Tuning a nanobody against an NYN domain-containing protein

The target is an NYN domain-containing protein from Cytophagales: MEENVPTQEVVVLDESFVKVLYDPEKLLGKVIWNGTPKDEQYKLPFEKLLEYGQTHRVKRFLSDTRKQGVVAPDKRKWFEKVMVPAAIEAGMERAAVITDGNAFKRYYLNLILGAVNKFGLPFKILGDEESAVEFLMEA

The starting nanobody, numbered sequentially rather than by an antibody scheme, is: QLQLVESGGGLVQAGGSMRLSCAASGFRFTPKYGWHRQAPGKQRELVAKINFEGTNYDDSVKGRFTISRDNTKNTVYLQMNSLKVEDTAVYYCAADPRFSSSNFDYWGQGTQVTVSS

Predicted starting complex, target first:
């Protein structure tokens, strides 16, 4: 009797301020923040996941911001104008963000939600990983 | 495999215009394109590049050349106006599938542009 081997997530990037994981069964890229990103630190995980997507299908995106600090408005604008269109062109089909209920963070994320809605990408802001993955796996 | 095929080169009079095209295939996502040129006896030089953050031009072509892309055709273009004899060169299309790379790893075969006085 063979024991089932659990699906292992691939570590795409592992820095003190952020970890990027890929789940090959769910075709899911995860960005898990740990701290307040500076300048190029904000862009790095998104850029690395896009590069990884050249050789691995990435349909679903999750950003866990529960341990992320407040991000400057120019980084939000960069994400909206540069990264969202790039991700859609690269084949992103659904996205979710996990937040800790911080009022400034919710405001920031709602601005991103407004921009993402312009592209028609299904997107939700949720409070835990289980609900986020449930949303991402919907047909 | 990424393949880049240039077209649109040829002979043109000084002051004229020409549009180069480059058809790309083989990538799911091409974040960067560039046009480079190499005149006889000179080193290959960047003419223009385009990525998701914008465009950049060599000073010698700024205001005369325009790089653009058409995602529906997976094609990048170089519109060259007010051409000068010193623009005579082989023009190469370049691309890179990596977002963070500062270089271009993939190149077309080149197309000759000759500007006559």

All structures and binding effects described here are predicted by computation, and none has been measured.

Problem: Binder S101, in CDR3, has no steady contact with the target. What does S101T do?

Solution: The mutation is computed to be neutral, and serine stays. Threonine makes no lasting contact either, so its extra methyl group probably has nothing to act on.

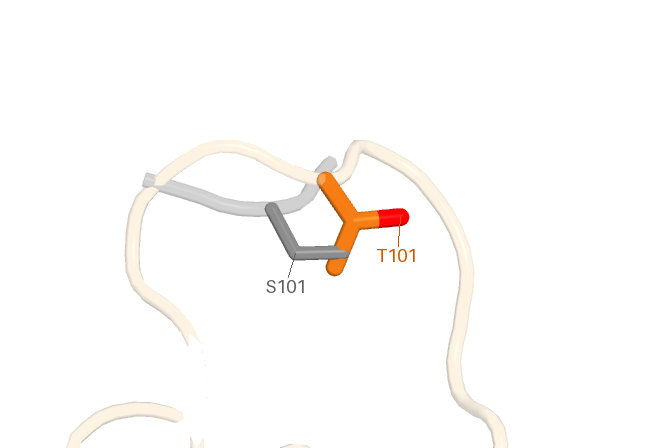
S101T, with the old side chain gray and the new one orange; target residues, blue in the close-ups, are too distant to appear here. The close-ups each come from a single predicted structure, whose polar contacts are dashed; only those that persist from model to model count as bonds in the text.

Problem: In CDR2, binder E53 hydrogen-bonds to target W78 and rests against V82. What happens when E53R reverses its charge?

Solution: This change is computed to be unfavorable and is dropped. The mutant cannot be placed reliably, but one possible reason is that arginine cannot accept a hydrogen bond from tryptophan as glutamate can.

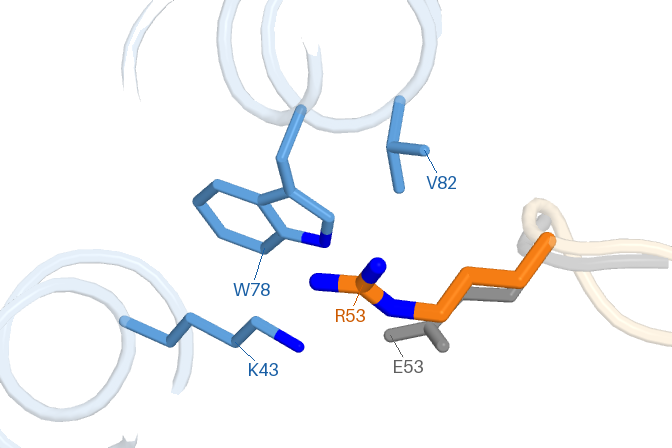
E53R laid onto the earlier design's pose, with target K43, W78 and V82.

Problem: Binder F52, also in CDR2, lies against the target's helical residues A86 and E89. How does the smaller side chain of F52L fare?

Solution: Predicted binding is about the same, so the working design keeps F52. The mutant's pose is uncertain, leaving it unclear whether leucine covers the same surface.

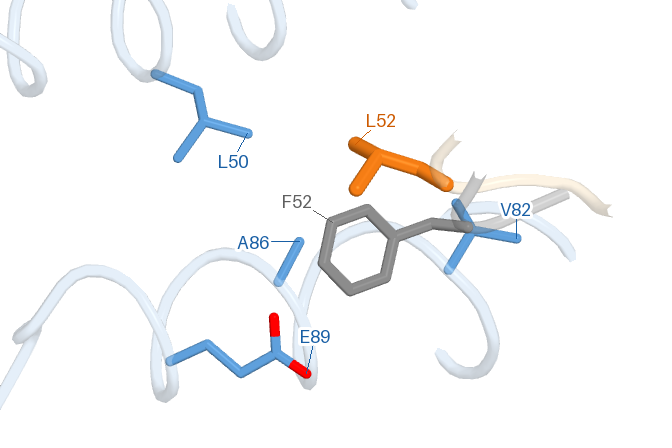
F52L, with target L50, V82, A86 and E89.

Problem: Binder E53 touches two hydrophobic target residues, W78 and V82. What comes of offering them an aromatic ring with E53F?

Solution: The swap is computed to be unfavorable, and glutamate remains. No dependable pose emerges, though a side chain with no polar group would necessarily give up the hydrogen bond to target W78.

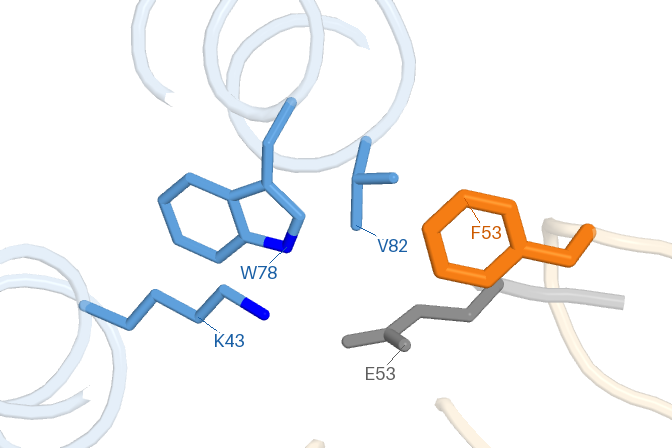
E53F, with target K43, W78 and V82.

Problem: In CDR1, binder F29 sits against target L50, Q54 and A90, and its backbone hydrogen-bonds to Q54. What does adding a hydroxyl through F29Y do?

Solution: F29Y is computed to be favorable and enters the working design. Tyrosine hydrogen-bonds to the target backbone at L50 and Q54, keeps the old packing partners and adds target G53. Elsewhere, binder F27 meets target T55, binder R28 forms a backbone-to-backbone hydrogen bond with target Q54, and binder F99 settles against target E51. The hydroxyl probably anchors the ring, which may help seat its neighbors.

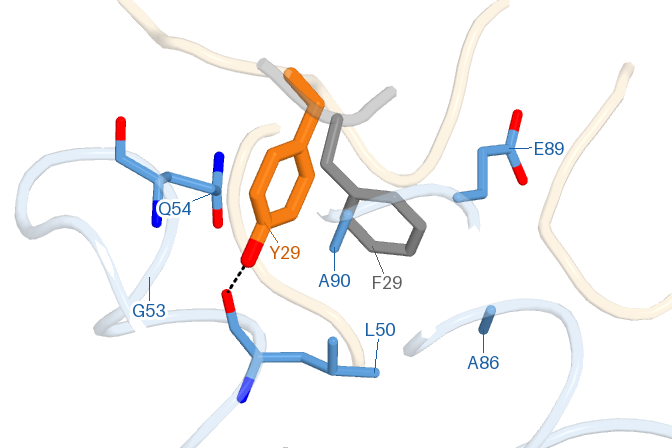
F29Y, with target L50, G53, Q54, A86, E89 and A90.

Problem: Binder R98, in CDR3, only grazes target E51 in the working design. What is the effect of R98T?

Solution: It is computed to be strongly unfavorable, so R98 stays. The mutant has no trustworthy pose, and so light a contact does not explain the loss. Arginine may offer longer-range attraction to the acidic target helix, or it may support the loop's shape.

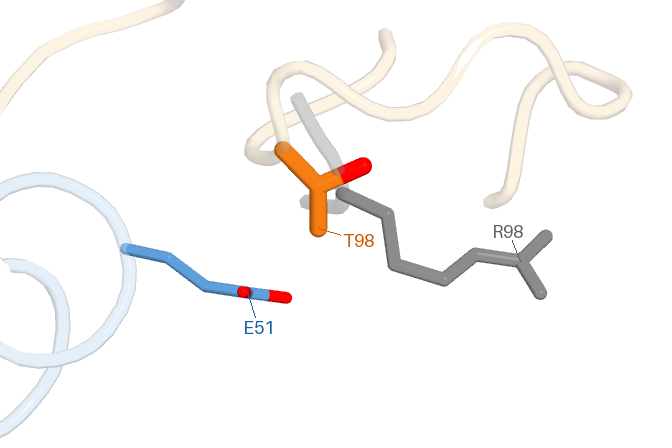
R98T, with target E51.

Problem: Next door in CDR3, binder P97 hydrogen-bonds through its backbone to target Q54. How does P97T compare?

Solution: Threonine here is computed to be highly unfavorable and is not kept. Its contacts cannot be assigned with confidence. Proline restricts backbone motion, so it plausibly holds the loop in a shape that presents that hydrogen bond.

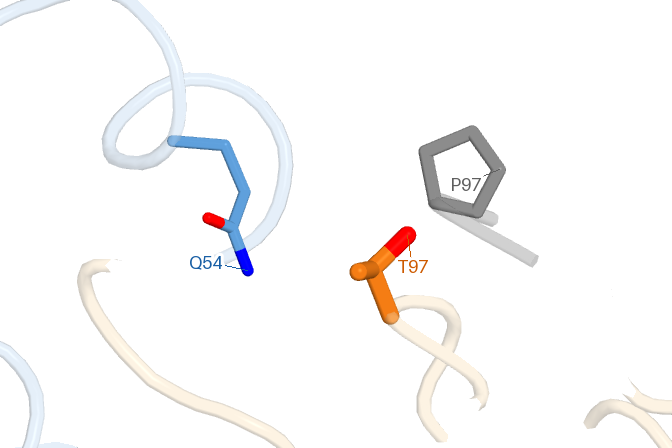
P97T, with target Q54.

Problem: Binder P31, in CDR1, makes only a glancing contact with target Q54. What follows from P31L?

Solution: The mutation is computed to be strongly favorable, and the working design becomes F29Y+P31L. Leucine nestles against target L50, E51 and Q54, and its backbone hydrogen-bonds to Q54. Binder F52 also gains contact with target L50. The longer hydrophobic side chain likely fills space along the helix, and removing proline frees a backbone NH that could donate a hydrogen bond.

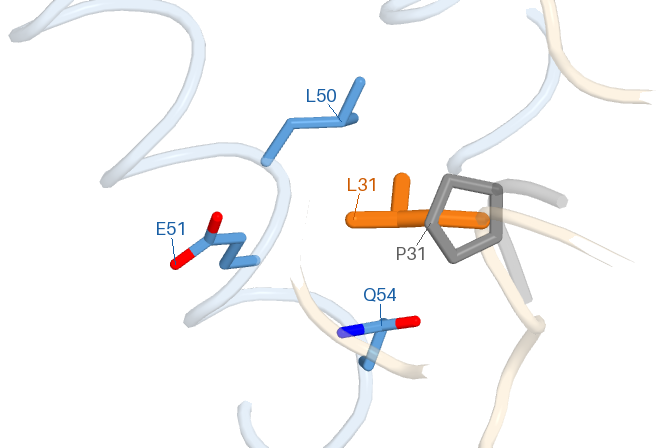
P31L, with target L50, E51 and Q54.

Problem: Binder Y29 touches target L50, G53, Q54 and A90 and hydrogen-bonds to the target backbone. What if Y29V puts a compact hydrophobic residue there?

Solution: The result is computed to be very unfavorable, and tyrosine is retained. No reliable pose is found. Valine has no hydroxyl and is probably too short to span the same patch.

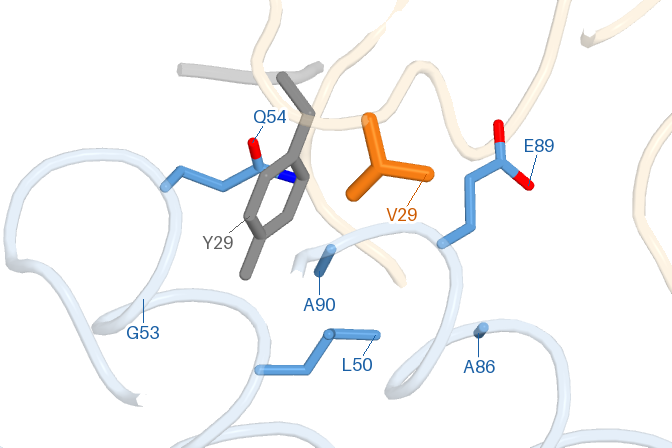
Y29V, with target L50, G53, Q54, A86, E89 and A90.

Problem: In the current working design, binder E53 contacts only target V82. What does E53Y change?

Solution: The mutation is computed to be neutral, so E53 stays. Tyrosine hydrogen-bonds to target E47 and lies against W78 and V82, while binder F52 loses its contact with target L50. These gains and losses may cancel. The hydroxyl could explain why tyrosine fares better than phenylalanine, but the two mutants come from different working designs.

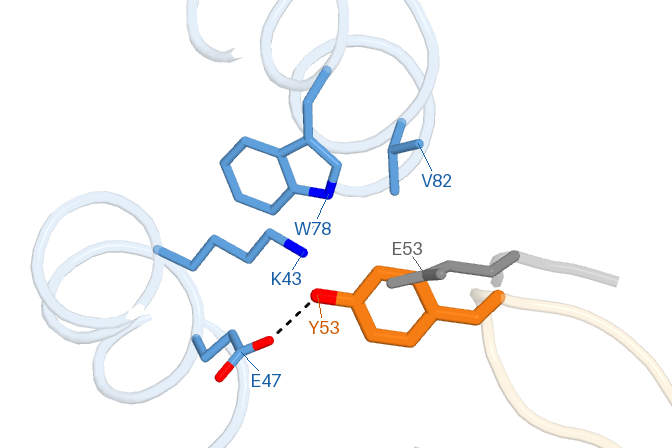
E53Y, with target K43, E47, W78 and V82.

Problem: Binder Y29 combines ring packing with hydrogen bonds to the backbone of target L50 and Q54. How does Y29I, a little bulkier than the valine mutant, perform?

Solution: Isoleucine is computed to be strongly unfavorable too, and is set aside without a convincing pose. Alongside the phenylalanine and valine results, this suggests that the site rewards a long ring with a polar tip over hydrophobicity alone.

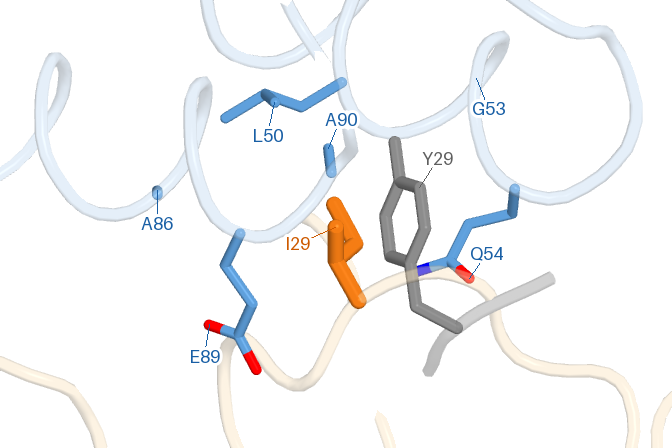
Y29I, with target L50, G53, Q54, A86, E89 and A90.

Problem: Binder S101 still makes no stable contact from its place in CDR3. What does a negative charge, through S101D, do?

Solution: Computed binding is essentially unchanged, and serine is kept. Aspartate, like threonine, finds no steady partner, which fits a position outside the interface.

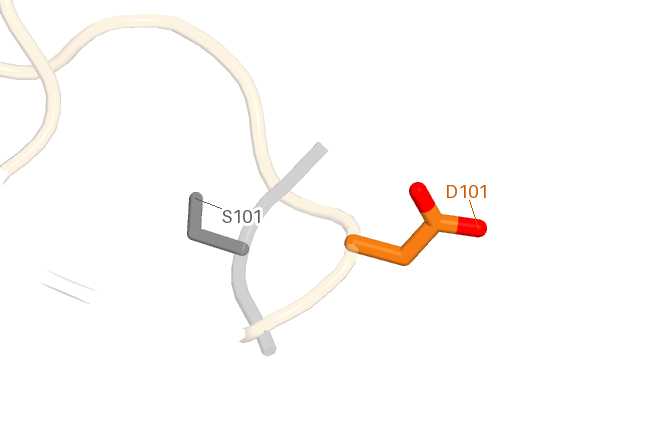
S101D, with no target residue near enough to be drawn.

Problem: Binder F27, in CDR1, leans on target Q54 and T55. How does the more polar ring of F27H compare?

Solution: The exchange is computed to be neutral and is not carried forward. Histidine touches the same two residues, so either flat ring seems able to cover this polar surface.

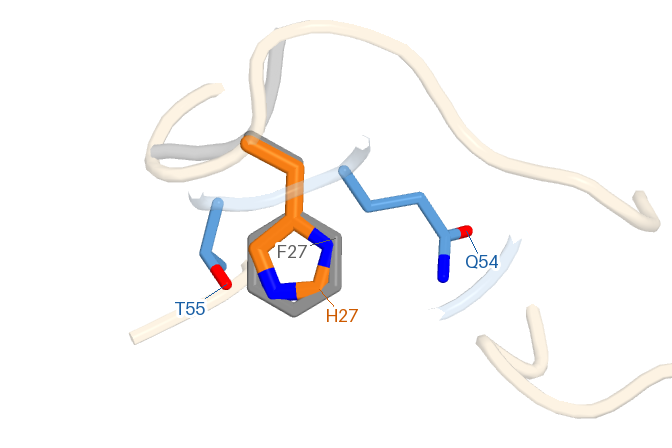
F27H, with target Q54 and T55.

Problem: Binder E53 rests against target V82. What happens when E53A trims it to a methyl group?

Solution: Trimming is computed to be strongly unfavorable, so glutamate remains. The mutant's placement is uncertain, and the contact with V82 hardly explains so large an effect. Since tyrosine is tolerated while arginine and phenylalanine fare worse, the position may need reach and a tip that can accept a hydrogen bond.

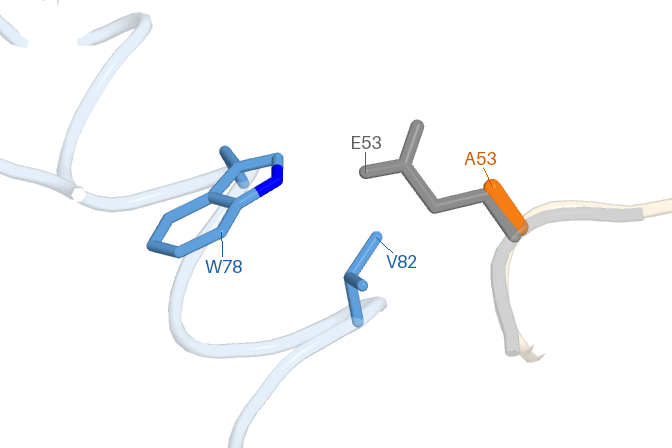
E53A laid onto the earlier design's pose, with target W78 and V82.

Problem: Binder R28, in CDR1, hydrogen-bonds to the backbone of target G53 and A90 and pairs backbone to backbone with Q54. It also touches target Q54 and R57, bringing two positive charges close together. What does R28Y do?

Solution: This mutation is computed to be neutral, leaving R28 in place. Tyrosine keeps the backbone pairing and lies against target T55, H56 and R57, while binder E53 regains its hydrogen bond to target W78. Relief of charge repulsion and new packing may offset the loss of arginine's side-chain hydrogen bonds.

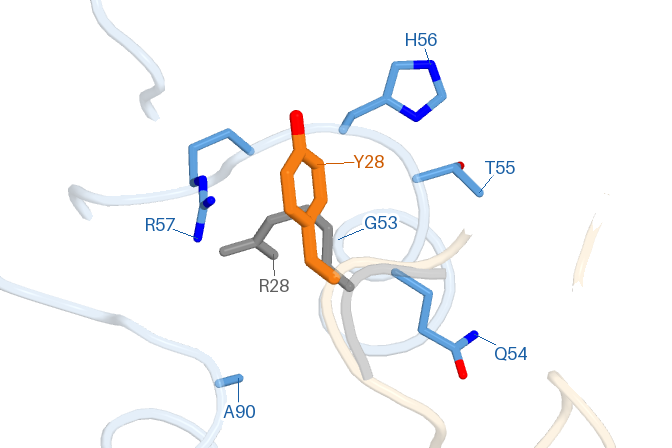
R28Y, with target G53, Q54, T55, H56, R57 and A90.

The best design overall is F29Y+P31L, predicted to bind far better than the starting nanobody, with moderate confidence in its modelled interface: QLQLVESGGGLVQAGGSMRLSCAASGFRYTLKYGWHRQAPGKQRELVAKINFEGTNYDDSVKGRFTISRDNTKNTVYLQMNSLKVEDTAVYYCAADPRFSSSNFDYWGQGTQVTVSS

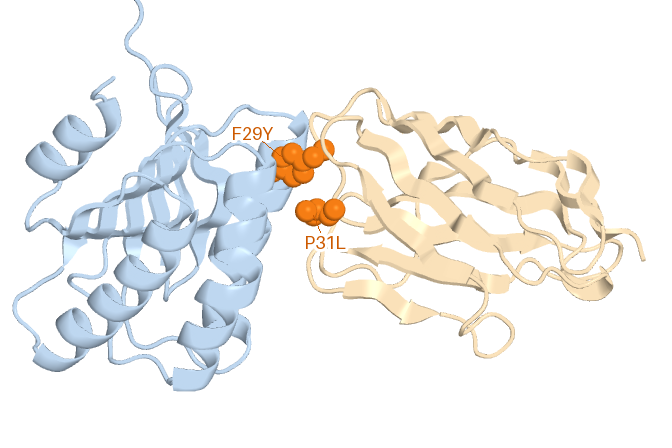
The whole final complex, with the target pale blue, the binder pale orange and the side chains of F29Y+P31L as orange spheres.

The predictions favor a binder that covers the target's helical stretch from E47 to T55, combining hydrophobic packing around L50 with hydrogen bonds to Q54. CDR1 carries much of this interface. Binder position 29 does best with tyrosine, whose ring packs while its hydroxyl reaches the target backbone, and position 31 prefers leucine to proline. In CDR3, the predictions favor keeping P97 and R98, perhaps for loop shape and charge. Binder F99 lies along target E47, L50 and E51, and framework residue N71 hydrogen-bonds to target E89, though no mutant tests either.

There is more freedom at the binder's other tested positions: 27 accepts histidine, 28 tyrosine, 52 leucine, and 101 threonine or aspartate, all without a predicted gain. Binder position 53 is more selective, suiting glutamate or tyrosine. The predictions argue against alanine, arginine or phenylalanine there, against valine or isoleucine at 29, and against threonine at 97 or 98.